Researcher: The target is a bacterial thiamine-binding protein domain-containing protein, with this sequence: MSVIAELSIFPMDKGVSMSPYVARVVTVIKQSGLAYDFGPMGTTVEGDWDEVMQTVSACYKELEKDCDRIYLTLKVDSRKGRTNGLKGKTDSVAAKLEK
The starting binder, a nanobody, reads: EVQLVESGGGLVQAGGSLRLSCAASGFTVSTNTMYWYRQAPGKEREWVAAILDDGTTLYADSVKGRFTISRDNSKNTVYLQMNSLKPEDTAVYYCNVLLFPRPPTFEDYWGQGTQVTVSS

Here is the predicted structure of the unmutated complex.
């Protein structure tokens, strides 16, 4: 099961000084090893459910270390039928049937 | 197999300086965000400084202008230069990193700490 998630997370208690905390979250996502894309509306992360949710949890736990209020939004699109070939498949229906 | 070993703590007079070291093994310092935290007796752990994978440094307000975090990638070591020390800086100082050693799991790793005591 392949999951694509759009994540937005930042502290609510840091005011104009929140950018260092957002920078820390970005490094957590990079360190996770999952495919990601930083966009204007949030960060997109792709993997299986457990990988994605552990990465989201790590982002929250990173800010929880020293932030009193955290705002997190998460939108998830989950698709059945993918095998280990994320984004590289040219025919997702055929790949689903073969695997 | 991930280890963080802090050193360089000690007793110092107010206004003095100390340099802490965090020797890391089992992962690469230059590709991760590294942190210094401190904990005084009876208090909650407090973030002090961070150095990001791109070299950006971040500091808690209480130490800005007095403390400098740095790293030596050839030694896989992170440093905390502490200047103009005050009695309120007395604490055990910990090095910390968050890693994904076996995705999907992640782990926080902490050193055992080094004691810094600032006398008035």
């Amino acid at each position: 099961m392949s999951v694509i998630a759009e994540l937005s997370i930042f502290p609510m208690d840091k005011g104009v000084s929140m950018s260092p905390y957002v920078a820390r979250v970005v490094t957590v996502i990079k360190q996770s090893g999952l495919a990601y894309d930083f966009g204007p509306m949030g960060t997109t992360v792709e993997g299986d459910w457990d990988e994605v949710m552990q990465t989201v949890s790590a982002c929250y736990k990173e800010l929880e270390k020293d932030c009193d209020r955290i705002y997190l939004t998460l939108k998830v699109d989950s698709r059945k039928g993918r095998t280990n070939g994320l984004k590289g498949k040219t025919d997702s229906v055929a790949a689903k049937l073969e695997k | 197999e991930v280890q963080l070993v802090e050193s360089g703590g000690g007793l110092v007079q107010a206004g003095g300086s100390l340099r802490l070291s965090c020797a890391a093994s089992g992962f690469t310092v230059s590709t991760n965000t590294m942190y210094w935290y401190r904990q005084a007796p009876g208090k909650e752990r407090e973030w002090v400084a961070a150095i990001l994978d791109d070299g950006t440094t971040l500091y808690a307000d209480s130490v800005k202008g007095r403390f400098t975090i740095s790293r030596d990638n050839s030694k896989n070591t992170v440093y905390l230069q502490m200047n103009s020390l005050k009695p309120e800086d007395t604490a055990v100082y910990y090095c910390n990193v968050l890693l994904f050693p076996r995705p999907p799991t992640f782990e926080d790793y902490w050193g055992q700490g080094t004691q810094v005591t600032v006398s008035s």
Every structure and every effect on binding discussed here comes from a structure prediction model, not from a laboratory test.

Researcher: The first candidate carries p.Asp108Glu, late in the binder's third CDR loop, counting straight along the chain. If this swap were the only difference from the reference, would binding remain the same?

Modeller: No, it would decrease, according to the prediction. In the reference, the binder's Asp108 forms a salt bridge with the target's Lys65. Glutamate keeps the negative charge, but the model finds no placement for it that can be trusted. The likely problem is length: the side chain is one carbon longer, and this spot seems to have little slack. Asp108 stays.

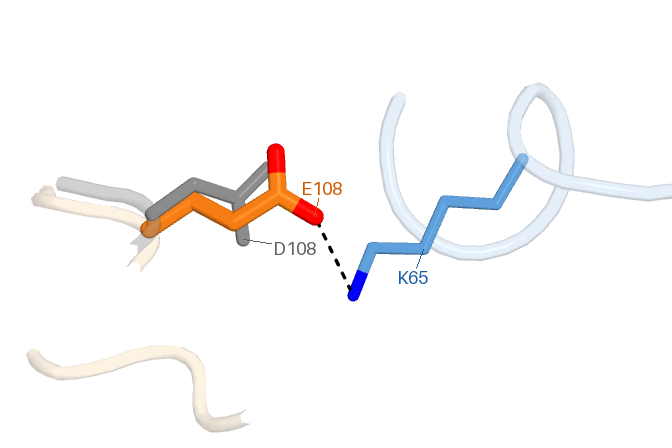
Close-up of p.Asp108Glu near the target's Lys65, with the old side chain gray, the new one orange and the target's residue blue. In every panel, a dashed line is a polar contact in that particular model; the text counts only contacts that most of the models share.

Researcher: Next is p.Leu52Trp, in the second CDR loop. With this swap, is binding to the target tightened or loosened?

Modeller: Loosened, by the look of the prediction. The binder's Leu52 rests against the target's Thr27, a modest greasy contact. Tryptophan is far bulkier, and no reliable pose comes out with it. Perhaps there is simply too little room for the larger ring system. The reference keeps Leu52.

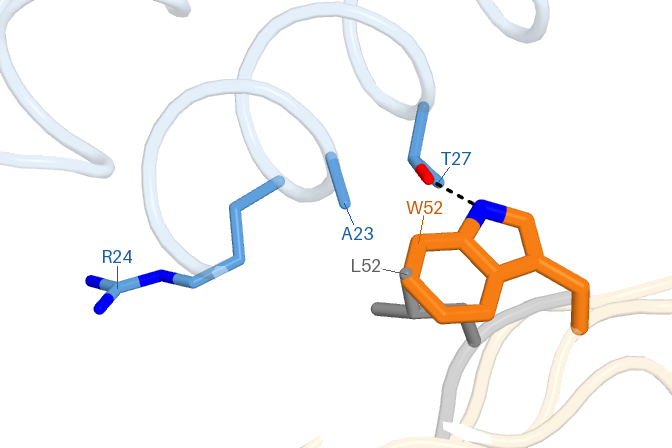
Close-up of p.Leu52Trp, with the target's Ala23, Arg24 and Thr27 drawn.

Researcher: The next candidate makes three swaps in the third CDR loop at once: p.Phe100Leu, p.Pro104Leu and p.Phe106Arg. Will they let the binder engage the target more strongly?

Modeller: No, less strongly, the model predicts. In the reference, the binder's Phe100 sits against the target's Val28, Gln31, Ser32 and Ala58. Pro104 touches Asp50, Glu51 and Gln54, and Phe106 covers Gln54, Ser57, Ala58 and Lys61. None of the three replacements gets a dependable position. Two aromatic rings disappear together, which may be costly, but this candidate can't say which swap does the harm. All three are dropped.

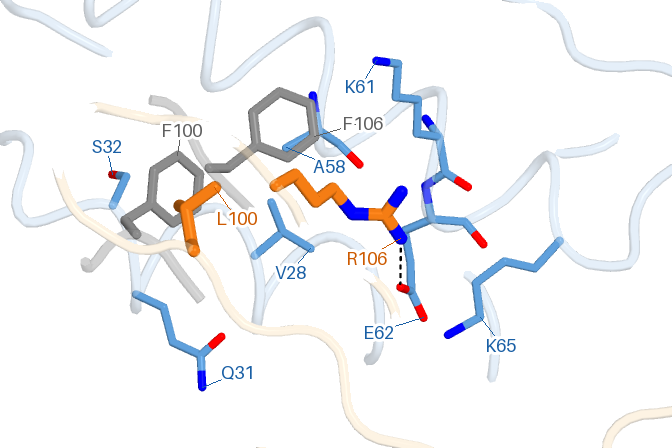
Close-up of p.Phe106Arg and p.Phe100Leu, with the target's Val28, Gln31, Ser32, Ala58, Lys61, Glu62 and Lys65 drawn.

Researcher: Now p.Tyr35Trp, in the first CDR loop. If it were the only difference from the reference, would binding remain the same?

Modeller: No, a decrease is predicted. The binder's Tyr35 lies against the target's Arg24 and Glu62 and also hydrogen-bonds to Glu62. Tryptophan is still aromatic, but it is larger and has no hydroxyl, and its pose is too uncertain to read. Losing that polar group is a plausible reason for the setback. Tyr35 remains.

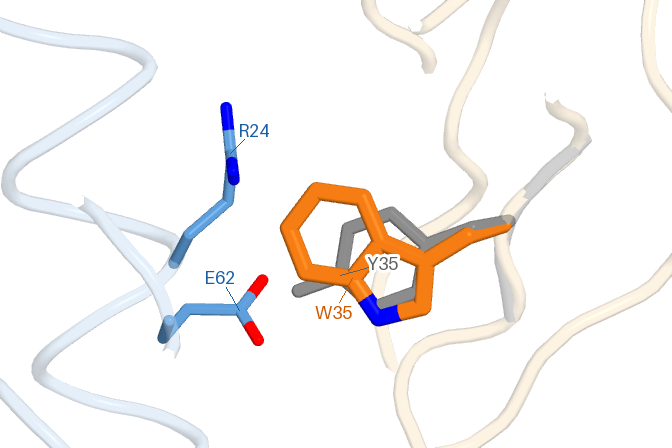
Close-up of p.Tyr35Trp, the variant laid onto the earlier design's pose, with the target's Arg24 and Glu62 drawn.

Researcher: The following candidate has p.Pro103Asn, in the third CDR loop. Is binding tightened or loosened?

Modeller: Loosened, the prediction suggests. That is hard to account for from the contacts, because the binder's Pro103 only grazes the target's Ser32. Asparagine leaves the model without a settled arrangement, so there is nothing to compare on the new side. Pro103 stays in the reference.

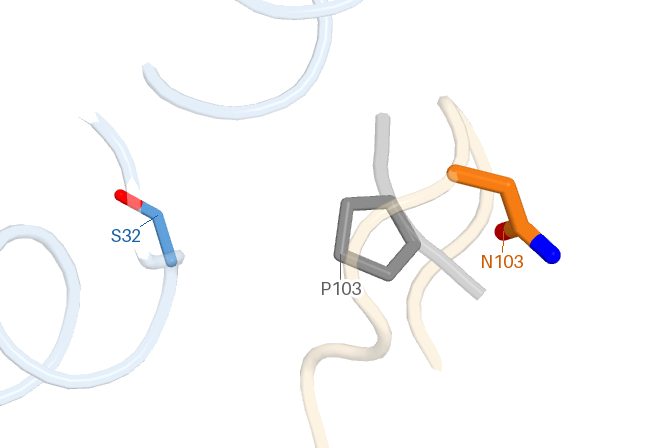
Close-up of p.Pro103Asn beside the target's Ser32.

Researcher: Here p.Phe100Leu comes back on its own. Will it let the binder engage the target more strongly?

Modeller: No, less strongly, as far as the model can tell. The binder's Phe100 spreads over the target's Val28, Gln31, Ser32 and Ala58. Leucine is also greasy, yet its placement can't be relied on. It lacks the broad, flat ring, and that may be what this patch needs. The reference holds on to Phe100.

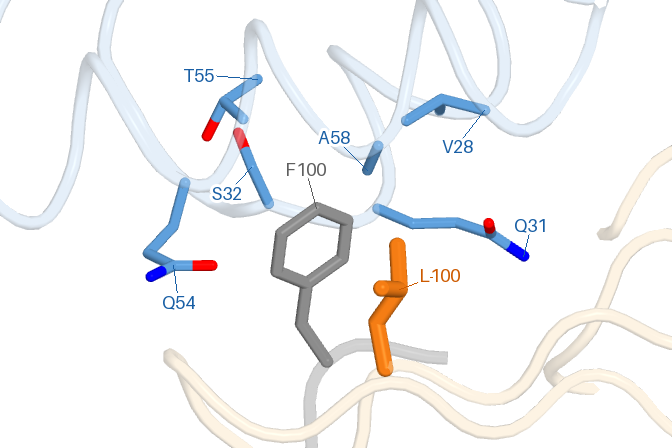
Close-up of p.Phe100Leu, with the target's Val28, Gln31, Ser32, Gln54, Thr55 and Ala58 drawn.

Researcher: The same position gets a smaller side chain in p.Phe100Val. If that were the only difference from the reference, would binding remain the same?

Modeller: No, it is expected to decrease. Valine faces the same four target residues with even less bulk than leucine, and again the model offers no firm pose. The inference is the same: greasiness without an aromatic ring doesn't seem to fill the space. Phe100 is kept.

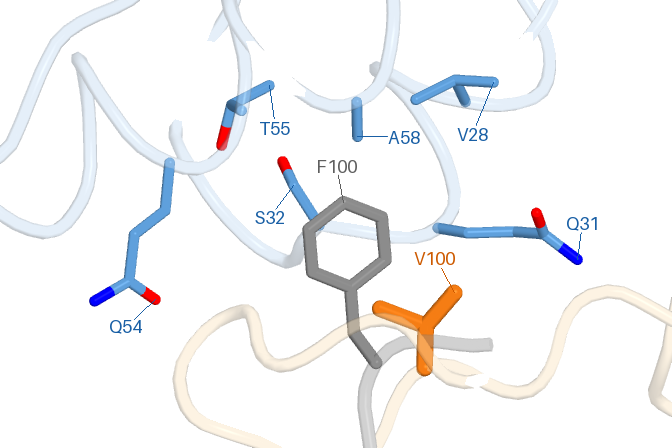
Close-up of p.Phe100Val, with the target's Val28, Gln31, Ser32, Gln54, Thr55 and Ala58 drawn.

Researcher: Back at position 108, this candidate carries p.Asp108Arg. Is binding tightened or loosened?

Modeller: Loosened, in the model's estimate. The swap replaces the negative partner of the target's Lys65 with a positive side chain. Like charges repel, so the salt bridge can't form, and no convincing pose replaces it. Glutamate falls short here too, so the right charge seems necessary but not sufficient. Asp108 stays once more.

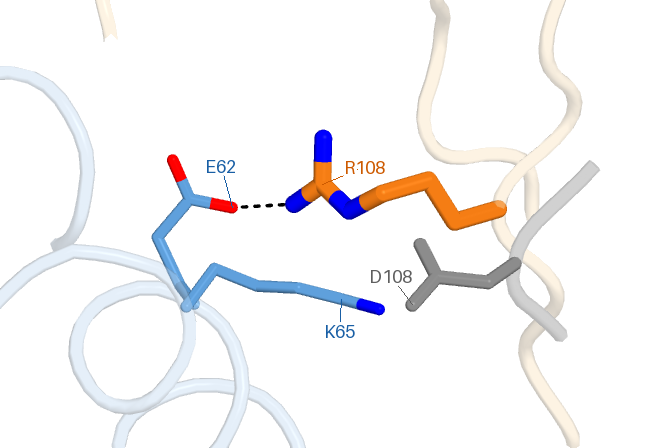
Close-up of p.Asp108Arg, with the target's Glu62 and Lys65 drawn.

Researcher: Next, p.Phe106Met, in the third CDR loop. Will it let the binder engage the target more strongly?

Modeller: No, less strongly, by prediction. The binder's Phe106 covers the target's Gln54, Ser57, Ala58 and Lys61. Methionine is greasy and fairly long, but it has no ring, and its position in the interface comes out unresolved. The missing aromatic surface is the likeliest explanation. Phe106 remains.

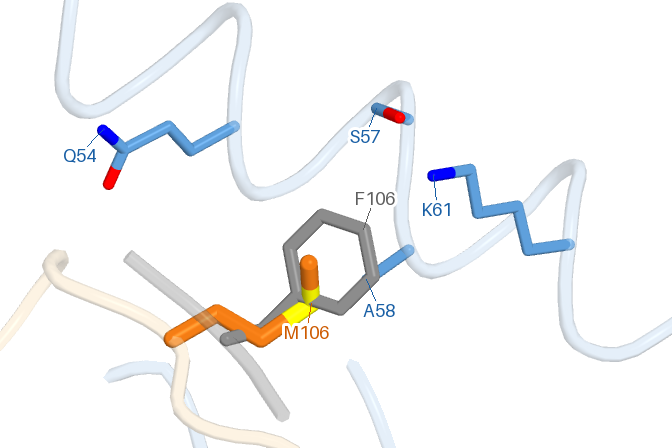
Close-up of p.Phe106Met, with the target's Gln54, Ser57, Ala58 and Lys61 drawn.

Researcher: The same residue is changed again, this time as p.Phe106Tyr. If this were the only difference from the reference, would binding remain the same?

Modeller: No, it would increase, the model predicts. Tyr106 covers the same four target residues as the phenylalanine did and adds a hydrogen bond to the target's Ser57. Keeping the ring while gaining a polar group is a reasonable explanation. Contacts elsewhere shift too: the binder's Tyr35 gains a hydrogen bond to Arg24 and packing against Lys65, and Tyr37 hydrogen-bonds to Lys65's backbone. Meanwhile Thr33 loses its hydrogen bond to Thr27, and Pro104 its contact with Gln54. Tyr106 joins the reference.

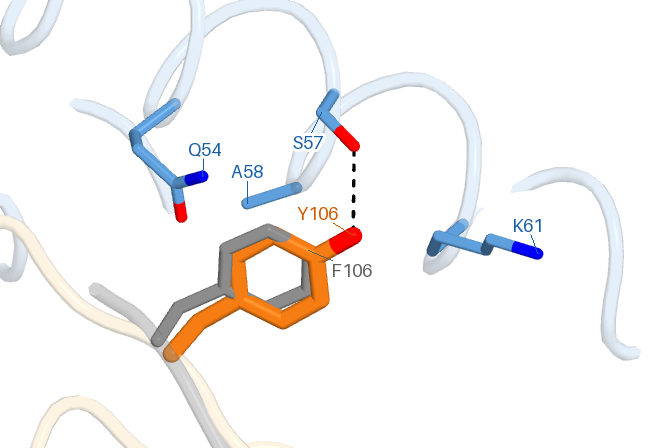
Close-up of p.Phe106Tyr, with the target's Gln54, Ser57, Ala58 and Lys61 drawn.

Researcher: On that new reference, the next candidate has p.Thr33Glu, in the first CDR loop. Is binding tightened or loosened?

Modeller: Loosened, and by a large margin, in the prediction. The binder's Thr33 now makes only faint contact with the target's Arg24 and Glu62. Glutamate is bigger and negatively charged, and the model can't place it with any assurance. Crowding, or repulsion from Glu62, could be to blame. Thr33 stays.

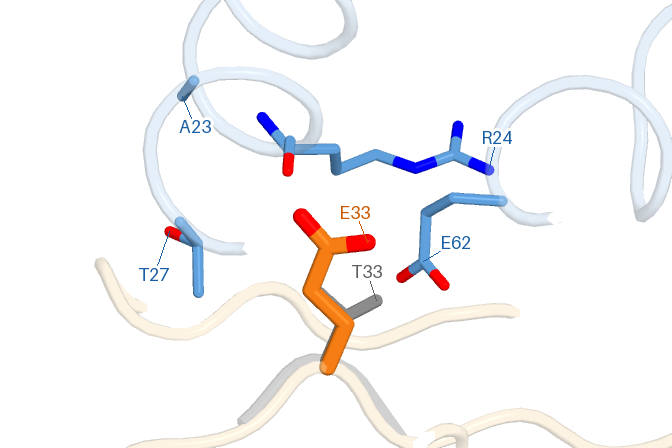
Close-up of p.Thr33Glu, the variant laid onto the earlier design's pose, with the target's Ala23, Arg24, Thr27 and Glu62 drawn.

Researcher: Now p.Leu58Phe, at the second CDR loop. Will it let the binder engage the target more strongly?

Modeller: No, far less strongly, if the model is right. The binder's Leu58 nestles against the target's Pro20, Tyr21 and Arg24. Phenylalanine brings a larger, stiffer ring, and no credible pose emerges. The contact probably suits a compact side chain. The reference keeps Leu58.

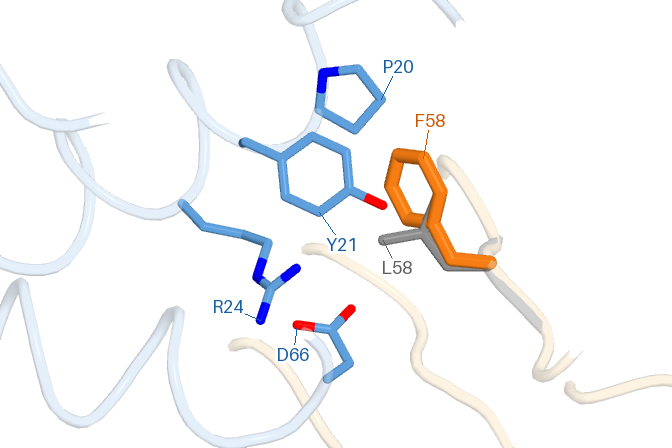
Close-up of p.Leu58Phe, the variant laid onto the earlier design's pose, with the target's Pro20, Tyr21, Arg24 and Asp66 drawn.

Researcher: This candidate puts p.Asn32Tyr in the first CDR loop. If it were the only difference from the reference, would binding remain the same?

Modeller: No, an increase is predicted. The binder's Asn32 hydrogen-bonds to the target's Gln31. Tyr32 keeps a hydrogen bond to that residue and also lies against it. The larger aromatic side chain plausibly adds contact surface without giving up the polar link. Tyr32 is carried forward alongside Tyr106.

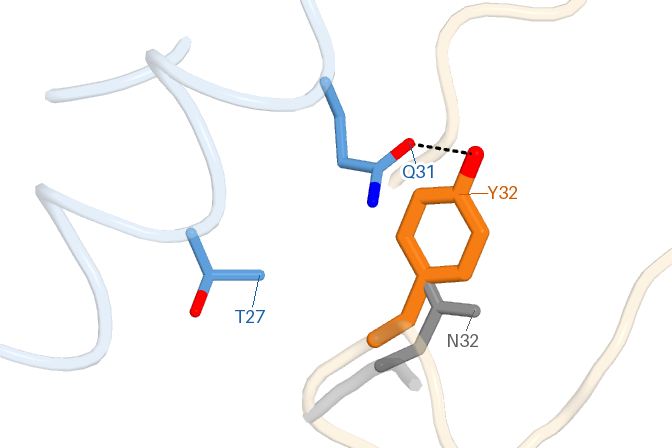
Close-up of p.Asn32Tyr, with the target's Thr27 and Gln31 drawn.

Researcher: Right next door, the swap is p.Thr33Tyr. Is binding tightened or loosened?

Modeller: Loosened, and heavily so, by the model's reckoning. The binder's Thr33 rests on the target's Arg24, and the much larger tyrosine yields no trustworthy pose. Glutamate fails here as well, so size is the simplest explanation that covers both. Thr33 stays put.

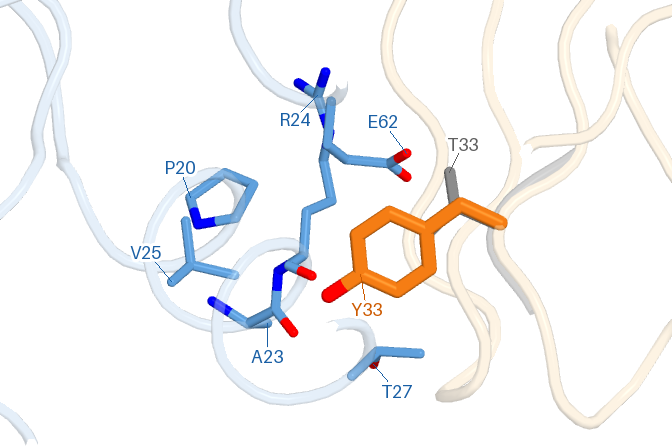
Close-up of p.Thr33Tyr, the variant laid onto the earlier design's pose, with the target's Pro20, Ala23, Arg24, Val25, Thr27 and Glu62 drawn.

Researcher: Another three-part candidate combines p.Leu58Phe with p.Leu98Val and p.Pro104Ser, both in the third CDR loop. Will it let the binder engage the target more strongly?

Modeller: No, far less strongly, according to the prediction. In the reference, the binder's Leu58 touches the target's Pro20, Leu98 touches Lys61 and Pro104 touches Glu51. All three replacements end up without a clear position. The bulkier Phe58 already does badly alone, so it may contribute, but the shares of Val98 and Ser104 can't be separated. None is kept.

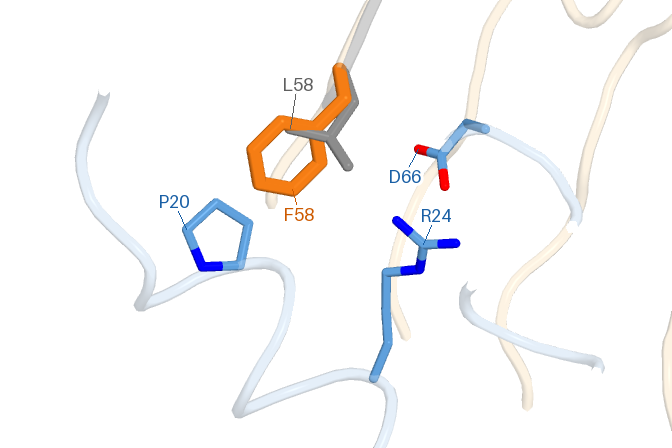
Close-up of p.Leu58Phe, the variant laid onto the earlier design's pose, with the target's Pro20, Arg24 and Asp66 drawn.

Researcher: Next is p.Asp53Asn, in the second CDR loop. If it were the only difference from the reference, would binding remain the same?

Modeller: Yes, it would stay about the same, the model expects. The binder's Asp53 hydrogen-bonds to the target's Thr27, whereas the similarly sized, uncharged Asn53 scarcely meets it. A hydrogen bond from the backbone of the binder's Thr31 to Gln31 also disappears. These contacts presumably contribute little to the prediction. With no gain, Asp53 is retained.

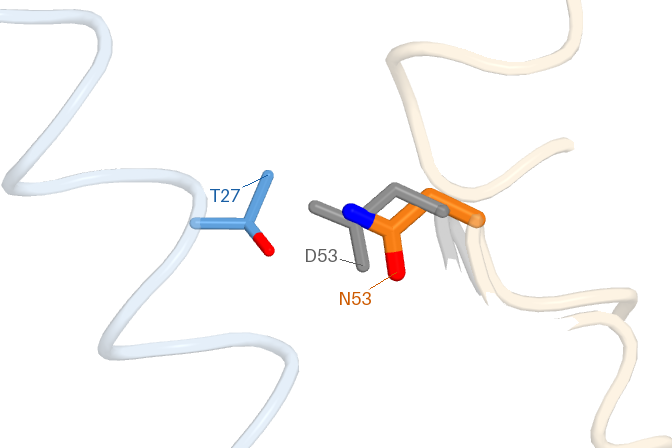
Close-up of p.Asp53Asn beside the target's Thr27.

Researcher: Now p.Pro104Ala by itself, in the third CDR loop. Is binding tightened or loosened?

Modeller: Loosened, and strongly, in the prediction. The binder's Pro104 leans on the target's Glu51, and with alanine the model no longer commits to a pose. One small contact doesn't obviously explain so large a drop. Pro104 stays in the reference.

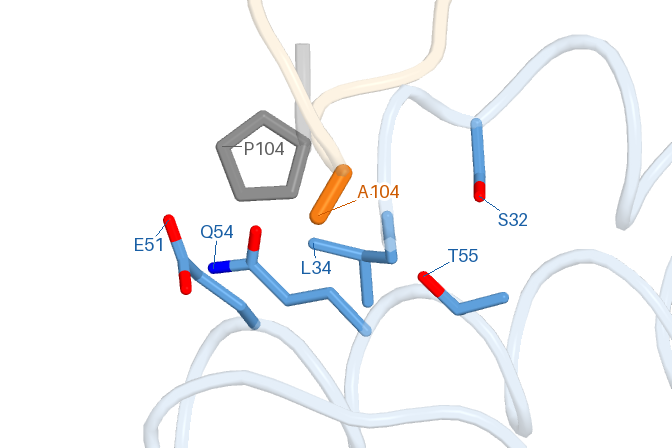
Close-up of p.Pro104Ala, with the target's Ser32, Leu34, Glu51, Gln54 and Thr55 drawn.

Researcher: The next candidate joins p.Pro104Ala with p.Pro103Arg and p.Tyr106Phe. Will these let the binder engage the target more strongly?

Modeller: Yes, more strongly, the model predicts. The binder's Pro103 barely reaches the target's Gln31 and Ser32. Arg103 instead forms a salt bridge with Glu51, hydrogen-bonds to Gly33's backbone and rests on Leu34. Ala104 touches Leu34 and Glu51 and makes a backbone-to-backbone hydrogen bond with Ser32. Phe106 gives up the hydrogen bond to Ser57 but still covers the same four residues, and the binder's Leu98 gains contact with Lys65. Arginine's positive charge suits Glu51, which may help, but the three swaps arrive together and none can claim the gain. All three enter the reference, with Tyr32 still in place.

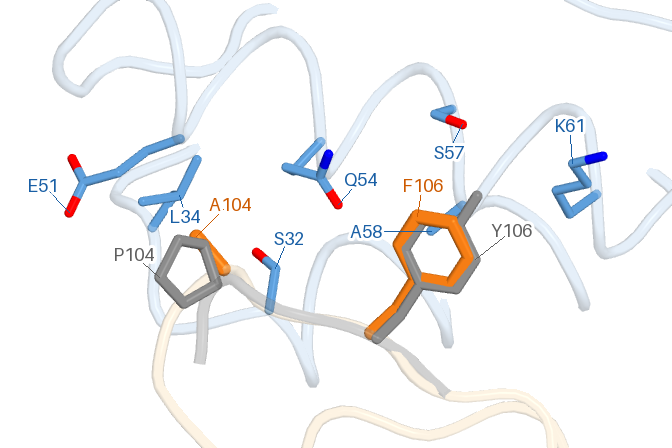
Close-up of p.Tyr106Phe and p.Pro104Ala, with the target's Ser32, Leu34, Glu51, Gln54, Ser57, Ala58 and Lys61 drawn.

Researcher: On that reference, a candidate tries p.Tyr32Ser, in the first CDR loop. If it were the only difference, would binding remain the same?

Modeller: No, it would decrease sharply, by prediction. The binder's Tyr32 lies against the target's Gln31, while the small Ser32 holds no lasting contact. The whole pose shifts. Tyr35 loses its hydrogen bond to Arg24 and its packing on Lys65, and Thr33 trades Arg24 for Thr27. Tyr37 picks up a hydrogen bond to Arg24 and contact with Asp66, which evidently doesn't compensate. Serine is probably too small to replace the ring. Tyr32 stays.

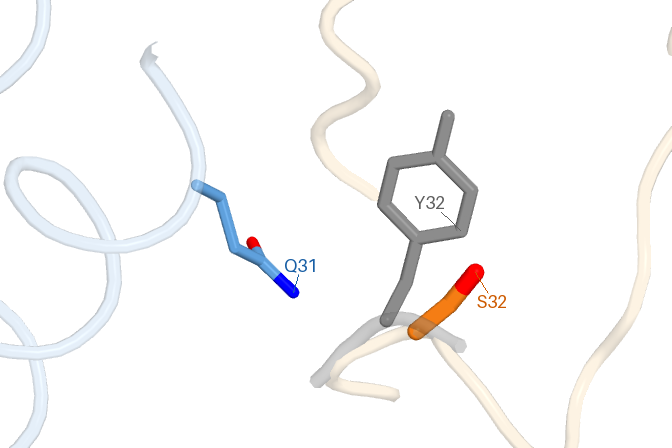
Close-up of p.Tyr32Ser, the old binder laid onto the new pose, with the target's Gln31 drawn.

Researcher: With every candidate covered, which design stands as the best?

Modeller: The reference with Tyr32, Arg103 and Ala104, in which position 106 is back to its original phenylalanine. It is predicted to bind far better than the start, though the model is only moderately confident in its interface.
The best design reads: EVQLVESGGGLVQAGGSLRLSCAASGFTVSTYTMYWYRQAPGKEREWVAAILDDGTTLYADSVKGRFTISRDNSKNTVYLQMNSLKPEDTAVYYCNVLLFPRRATFEDYWGQGTQVTVSS

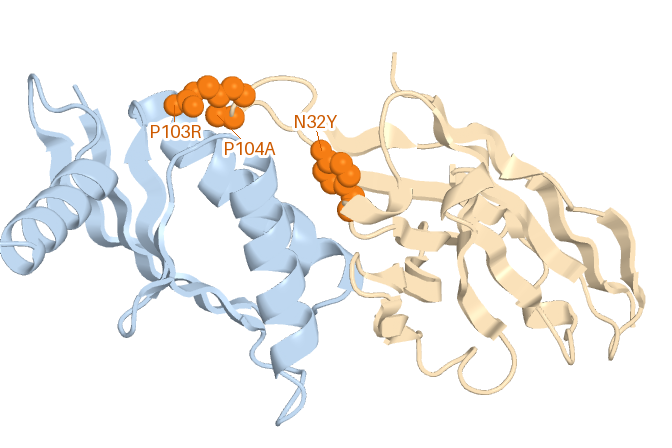
The whole final complex, target pale blue and binder pale orange, with the side chains that differ from the start as orange spheres.

Researcher: What, then, does this target want from a binder?

Modeller: The predictions favor aromatic rings at the heart of the third CDR loop. Position 100 wants phenylalanine against Val28, Gln31, Ser32 and Ala58, since leucine and valine both lose ground. Position 106 wants a ring over Gln54, Ser57, Ala58 and Lys61. Phenylalanine and tyrosine both appear in improved designs, while methionine does worse.

Charge matters at the edges, and so does fit. Position 108 favors aspartate facing Lys65, with glutamate and arginine both falling short. Arginine at 103 can pair with Glu51, but its benefit is seen only together with Ala104 and Phe106. Asparagine at 103 does worse alone, and so, by a wide margin, does alanine at 104, so that stretch is best treated as a unit.

In the first CDR loop, the predictions favor tyrosine at 32, over asparagine and well over serine, and tyrosine rather than tryptophan at 35, near Arg24 and Glu62. Position 33 should stay a small threonine. In the second, leucine suits 52 and 58, where bulkier rings are best avoided, and 53 accepts aspartate or asparagine about equally.